The target was E3D81_07530, a UPF0173 metal-dependent hydrolase from Sphingobacterium. Its binding site consisted mostly of loops, which presented aromatic rings and prolines alongside acidic side chains.

Target sequence: MKYTYYGHACFEFDFDGTKVLLDPFITYNPIAKEVKAEDLAPDYIFLTHGHEDHVADMVTVQKKKNATVAAIVETANWVKNQGVHADKVIDFNLGGTLNLPFGKVKMVFAAHSNSTPDGSYGGFPVGFVFIVKGKTIYVSGDTALTMEMKLLERYQVDYAFLPIGGHYTMDAEDAVIAAQFIKCKHVVGTHFNSFPPIEIDEIAVEKLFSEADVDLTLPEIGKSYEL

Starting minibinder, 79 residues: RRLTPRERQLRRMLRFLLREARPALSGDEREALARLARPARNAIAGRVNAQFAIWILSGFAERYLPPALRRAFRRVKRQ

Folding the sequences together gives this model.
């Protein structure tokens, strides 16, 4: 299994031929110049919340293969209002589990805020735990460090996709603590360098994780990685 | 209601893209711009954060505008 990074919080998982895209924000991302949203053809799209920098390309990428879009109830309502047919939208809520052809997906708490692009209530911001073919992948979404991350230890998370940019999310120092709460040794950094307030010092960030004995990947845009 | 300085900046940027830059865009780029215009109008109306919309319009312009229009966009942004 592998993932491809498209910048900001946008990842595409390849679960043995099933393409699962997170938080599509590409066309409007100034650092994602080498990627075209129109070239993506996911089978599933998962939205962690309704902020524009997580949903801006949702309609474009959904149309390519009539992808199924999954989100918390209120964000899923917004998805339908964008013209995605209702039988291609799955809503669920915190603590719920989807059983899909590729595996299981559990919706978990994220400590952020959620409004849709029109300013309406989006529900809670969320993360996802993907349980696929003996691997467990945690995508936190945008979040602060929270004690609820300790609840994830029971999943034996293999890879944690965590924000490290600060300002709007936890910073790298807090992300190290998050990895320790989860008991995960493999972190993929998200939500950095896209906008001025979330630019990071990559050398300093890599040192923080190395000193904590946590393996950090700072993914390159357009590059694929093994899971 | 009175617009904030950021909302006025965003309005100038959106007007430039729709009026001056659009003829130089491909069909796909025009569609991407059209999708951006609605959230930008919501931000001008104060429903969402105008600074995020400014960054998003800026990302679009830096990525898709030809050099001369990109320079003109930067001037409008700075007004």
């Amino acid at each position: 299994m592998k993932y491809t990074y498209y910048g900001h919080a946008c990842f595409e998982f390849d679960f043995d031929g099933t393409k699962v895209l997170l938080d599509p924000f590409i066309t409007y991302n100034p650092i994602a110049k080498e990627v075209k949203a129109e070239d993506l053809a996911p089978d599933y799209i998962f939205l962690t919340h309704g902020h524009e920098d997580h949903v801006a390309d949702m309609v474009t990428v959904q149309k390519k293969k009539n992808a199924t879009v999954a989100a918390i109830v209120e964000t899923a309502n917004w998805v339908k209002n964008q013209g995605v047919h209702a039988d291609k939208v799955i809503d669920f809520n915190l603590g719920g589990t989807l059983n899909l052809p590729f595996g299981k997906v559990k919706m978990v708490f994220a400590a952020h805020s959620n409004s849709t692009p029109d300013g309406s209530y989006g529900g809670f911001p969320v993360g996802f735990v993907f349980i696929v073919k003996g691997k467990t992948i945690y995508v936190s979404g945008d979040t602060a460090l929270t004690m609820e991350m300790k609840l994830l230890e029971r999943y034996q998370v293999d890879y944690a996709f965590l924000p490290i940019g600060g300002h709007y999310t936890m910073d790298a120092e807090d992300a190290v603590i998050a990895a320790q709460f989860i008991k995960c040794k493999h972190v993929v950094g998200t939500h950095f360098n896209s906008f001025p307030p979330i630019e990071i010092d990559e050398i300093a960030v890599e040192k923080l994780f190395s000193e904590a004995d946590v393996d950090l990947t700072l993914p390159e845009i357009g590059k694929s990685y093994e899971l | 209601r009175r617009l904030t300085p950021r909302e006025r900046q965003l309005r100038r940027m959106l007007r430039f893209l729709l009026r001056e830059a659009r003829p130089a865009l491909s069909g796909d780029e025009r569609e991407a711009l059209a999708r951006l215009a609605r959230p930008a109008r919501n931000a001008i109306a104060g429903r969402v954060n105008a600074q995020f919309a400014i960054w998003i319009l800026s990302g679009f312009a830096e990525r898709y505008l030809p050099p001369a229009l990109r320079r003109a966009f930067r001037r409008v942004k700075r007004q």

Structures and binding effects throughout came from computational prediction, not from measurement.

At the start, the binder engaged the target through helices 2 and 3. Binder A32, L36, I56 and F60 gathered around target Y28, while binder R63 hydrogen-bonded to the nearby target backbone. Each round introduced one binder mutation into the best design so far.

## Round 1: V48->T

With V48->T included, the binder was predicted to track the starting design closely. This loop valine only grazed target T116, P117, D118 and G119, as did the similarly sized threonine. Exchanging a methyl for a hydroxyl apparently mattered little at so loose a contact, and V48 stayed.

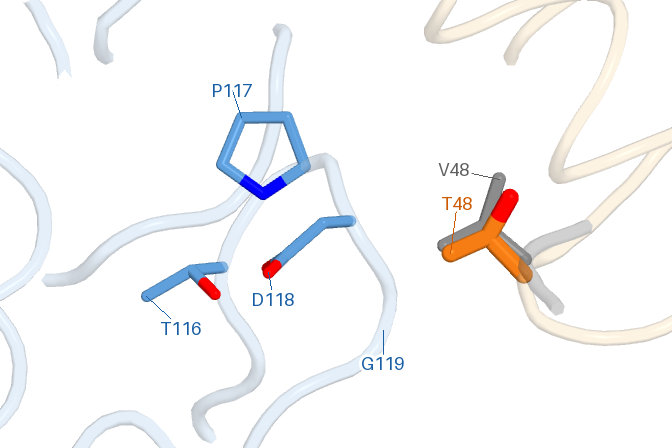
V48->T beside target T116, P117, D118 and G119, with the old side chain gray, the new one orange and target residues blue. Throughout, dashed lines are the polar contacts of just the one model drawn; some don't hold up in repeat predictions, and the text doesn't count them.

## Round 2: P39->F

The model estimated that P39->F boosted binding greatly. In helix 2, proline had rested against target E52; phenylalanine kept that contact and also reached target P117. Elsewhere, binder R63 gained packing against target T27. The ring probably covered more surface, and removing a proline may also have steadied the helix. F39 was carried forward.

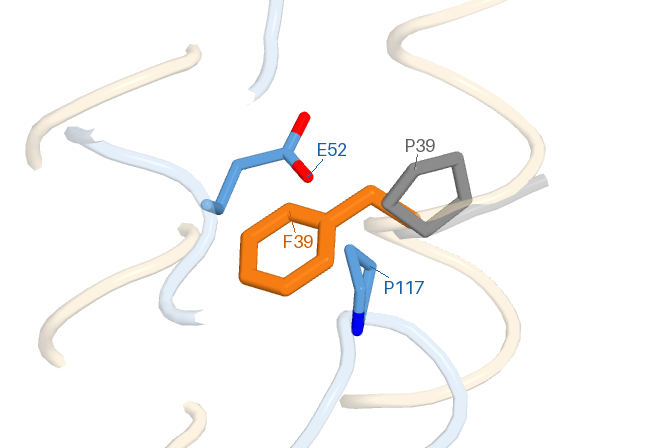
P39->F with target E52 and P117.

## Round 3: R15->D

For R15->D, the computed call was essentially unchanged binding relative to the best design so far. Neither residue at this helix 1 position made lasting contact with the target, which probably explained why reversing the charge mattered so little. R15 was retained.

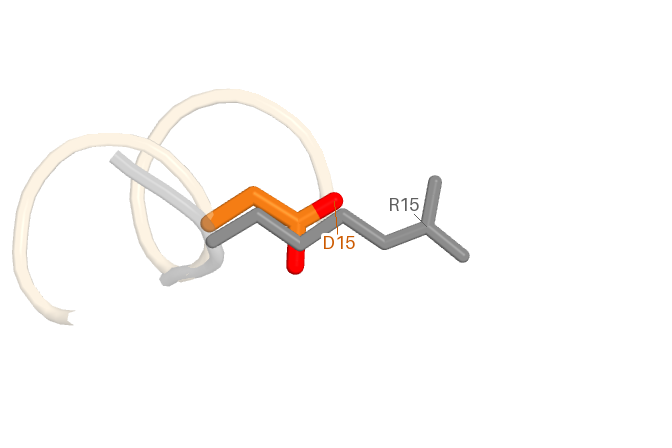
R15->D, with no target residue near enough to draw.

## Round 4: R47->K

Per the model, binding after R47->K moved neither up nor down appreciably. From the binder's loop, arginine and lysine both just brushed target D118 and G119. The swap preserved a positive charge at the edge of the interface, and it was not adopted.

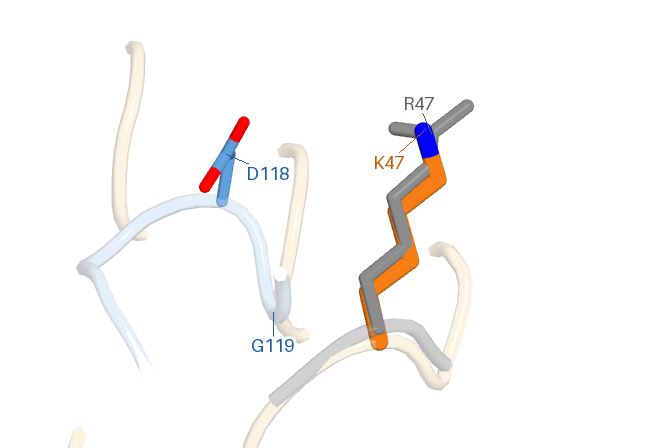
R47->K near target D118 and G119.

## Round 5: F52->M

A binder carrying F52->M was expected to roughly match the best design so far. In that design, F52 on helix 3 had no persistent target partner, whereas flexible methionine settled against target D53 and F195. The added contacts brought no clear predicted benefit, so F52 remained.

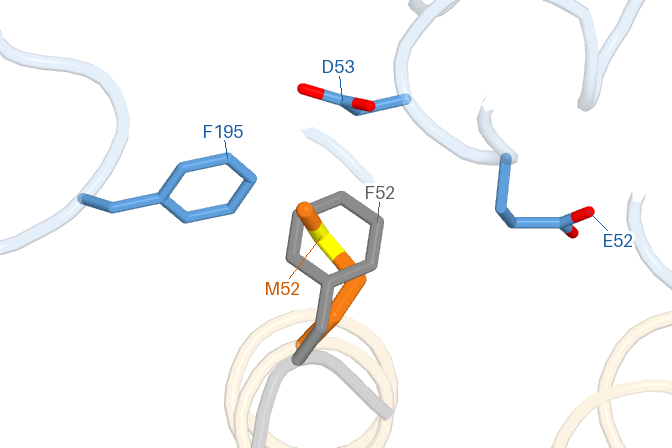
F52->M with target E52, D53 and F195.

## Round 6: W55->Y

The model estimated that W55->Y strengthened binding. On helix 3, both rings lay against target Y168, F195, P196 and P197, a patch suited to aromatic packing. The unchanged partners did not explain the gain, although the smaller ring may have fitted more comfortably. A close approach between binder R35 and target K63, both positive, also disappeared. Y55 was carried forward with F39.

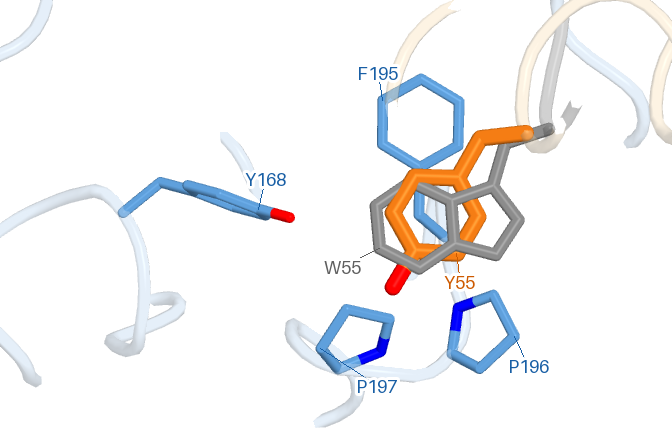
W55->Y against target Y168, F195, P196 and P197.

## Round 7: F52->M

For F52->M, now alongside Y55, the prediction was binding level with the best design so far. Phenylalanine only skimmed target D53, while methionine packed against target D53, Y168 and F195. Once again, touching more of the target did not translate into a better design, and F52 stayed.

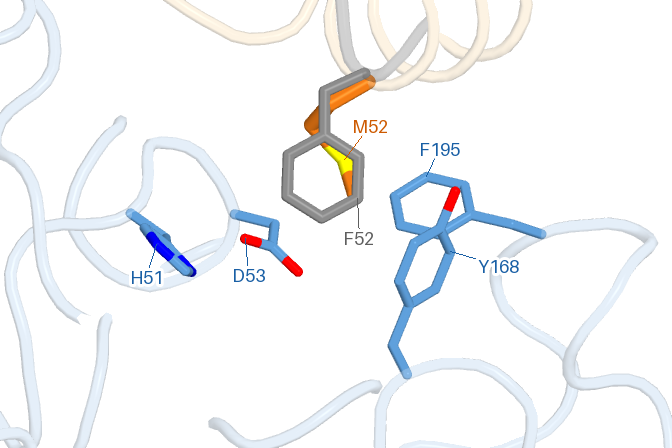
F52->M with target H51, D53, Y168 and F195.

## Round 8: G59->A

Modelled binding moved downward after G59->A. This helix 3 glycine had made only glancing contact with target Y28 and P30, and alanine's methyl pressed against P30. Binder R63 lost its packing on target T27 and traded a hydrogen bond to the backbone of target N29 for one to K33. Binder R35 met target V59 but also approached the like-charged K63. Even a methyl may have crowded the target loop, and G59 was kept.

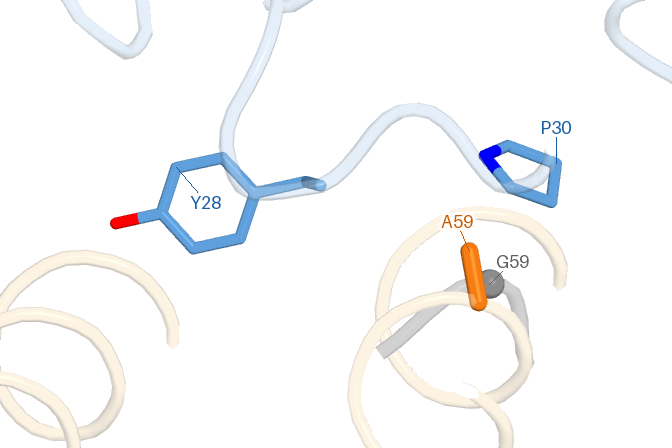
G59->A beside target Y28 and P30.

## Round 9: N42->D

With N42->D included, the binder was predicted to fall far short of the best design so far. Asparagine on helix 2 had leaned on target D118; aspartate held no stable contact, and the binder shifted on the target. Because the two side chains are nearly alike in shape, repulsion between carboxylates was the likely cause. The mutation was dropped.

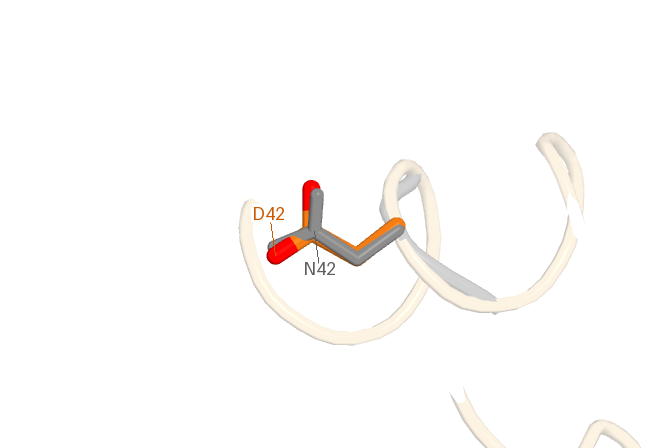
N42->D, with the old binder overlaid on the new pose and no target residue close enough to draw.

## Round 10: R6->E

The model estimated that R6->E left binding about the same. Like position 15, this helix 1 site had no regular target contact before or after charge reversal, suggesting that it too lay outside the interface. R6 remained.

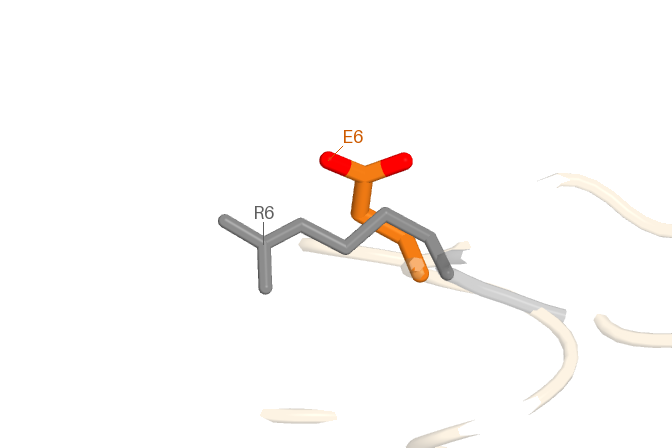
R6->E, with no target residue within drawing range.

## Round 11: F39->R

For F39->R, the computed call was much weaker binding than the best design so far. Arginine kept the packing on target E52 and added a salt bridge to it, but gave up target P117. Binder N42 also lost target D118, binder Y55 lost target P196, and binder R63 lost its hydrogen bond to the target T27 backbone. The ion pair apparently could not replace the ring's nonpolar packing, so F39 stayed.

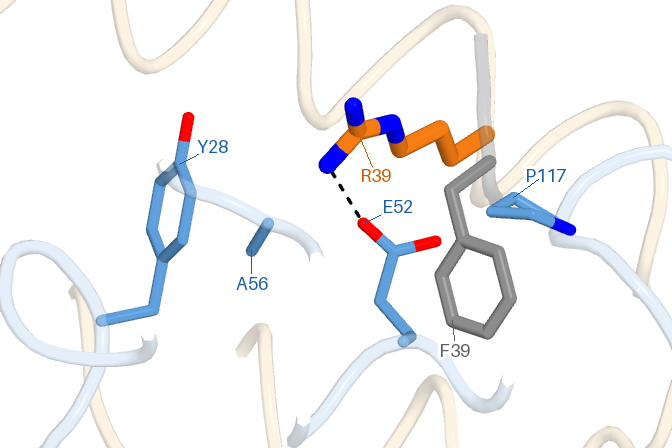
F39->R with target Y28, E52, A56 and P117.

## Round 12: Y55->N

Per the model, binding fell sharply after Y55->N. Tyrosine had spanned target Y168, F195, P196 and P197. Asparagine hydrogen-bonded to Y168 and still touched F195, but reached neither proline. Since tryptophan had also covered the whole patch, a broad aromatic face seemed more valuable than a small polar contact. Y55 was retained.

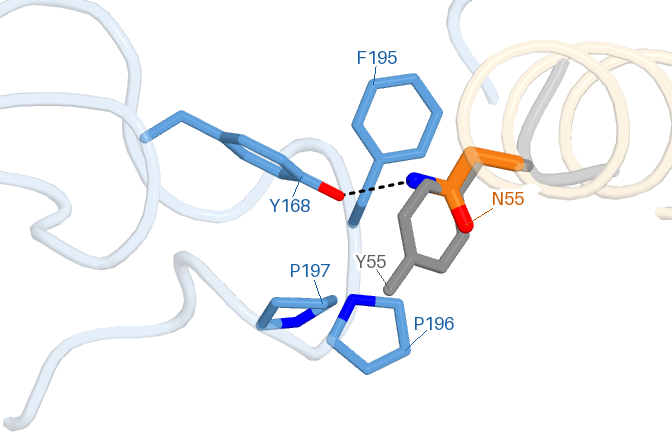
Y55->N against target Y168, F195, P196 and P197.

## Round 13: I56->K

A binder carrying I56->K was expected to underperform the best design so far by a wide margin. Isoleucine on helix 3 had nestled against target F25, Y28 and E52; lysine exchanged Y28 for D53. Binder N42 lost target D118, and binder R63 lost its hold on target T27. Despite the nearby acids, burying a charge beside aromatic rings was probably costly. I56 stayed.

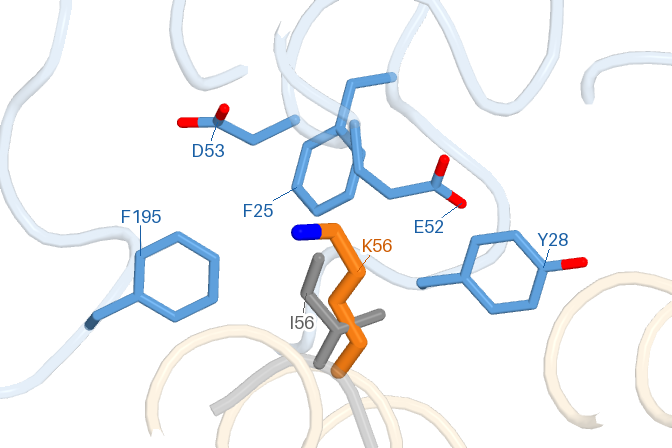
I56->K among target F25, Y28, E52, D53 and F195.

## Round 14: A32->Y

The model estimated that A32->Y diminished binding severely. This helix 2 alanine had packed against target Y28 and formed a backbone hydrogen bond with it. Tyrosine instead met target P30 and K33 and bonded to the N29 backbone. The binder repositioned, gaining some contacts elsewhere but losing those with target P117, D118 and P196. The ring was probably too bulky for the original fit, and A32 was kept.

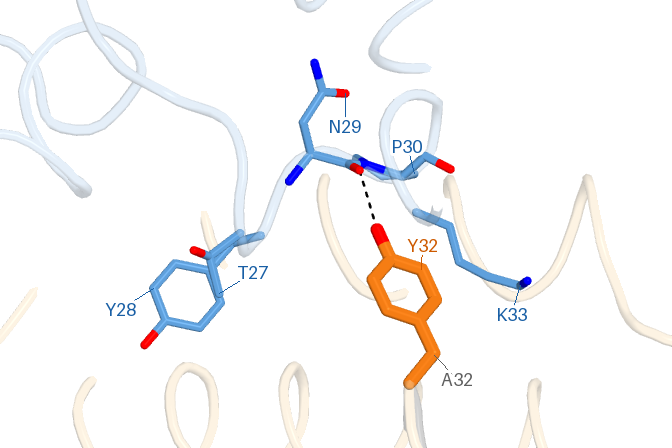
A32->Y with target T27, Y28, N29, P30 and K33, the old binder overlaid on the new pose.

## Round 15: N42->R

For N42->R, the prediction was far weaker binding relative to the best design so far. Both side chains lay against target D118, so the contacts did not explain the loss. With either charge faring poorly here, a compact, neutral side chain seemed preferable. N42 remained.

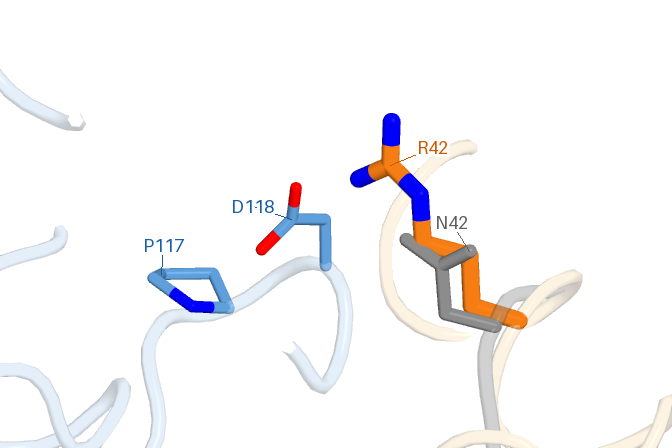
N42->R beside target P117 and D118.

## Round 16: V48->M

Computed binding declined after V48->M. Where valine had lightly touched the target loop from T116 to G119, methionine packed against P117 and G119, and binder N42 lost target D118. Given that threonine had been tolerated, the longer side chain may have nudged the surfaces apart. V48 was retained.

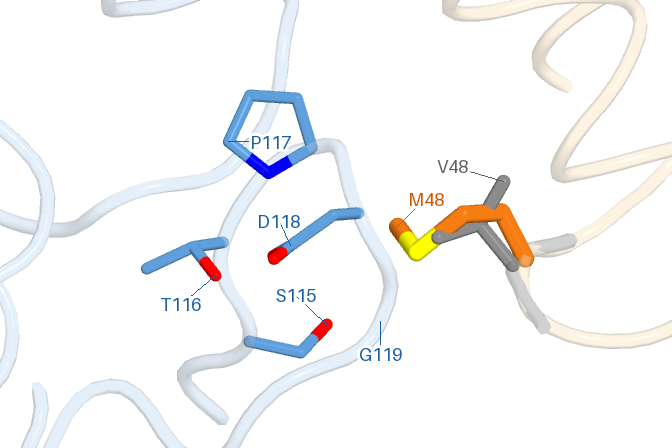
V48->M with target S115, T116, P117, D118 and G119.

## What the target favored

The best design overall carried P39->F/W55->Y and was predicted to bind far better than the starting design.

Final sequence: RRLTPRERQLRRMLRFLLREARPALSGDEREALARLARFARNAIAGRVNAQFAIYILSGFAERYLPPALRRAFRRVKRQ

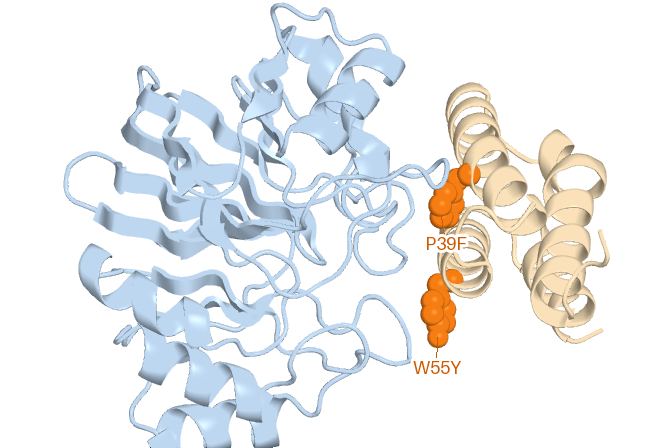
The final complex, with the target pale blue, the binder pale orange and the side chains changed by P39->F/W55->Y as orange spheres.

The predictions favored aromatic side chains facing the target's prolines: phenylalanine at binder position 39, against target E52 and P117, and tyrosine at position 55, across target Y168, F195, P196 and P197. Around target Y28, they favored a small residue at binder position 32 and a hydrophobic one at 56. Binder L36 and F60 completed that cluster, while R63 and Y64 hydrogen-bonded to the target backbone, although these four were never varied.

Beside target D118, the predictions preferred neutral asparagine at binder position 42. They disfavored extra bulk at binder positions 32, 48 and 59, the charges tried at 39, 42 and 56, and trading a well-packed ring for a salt bridge or hydrogen bond.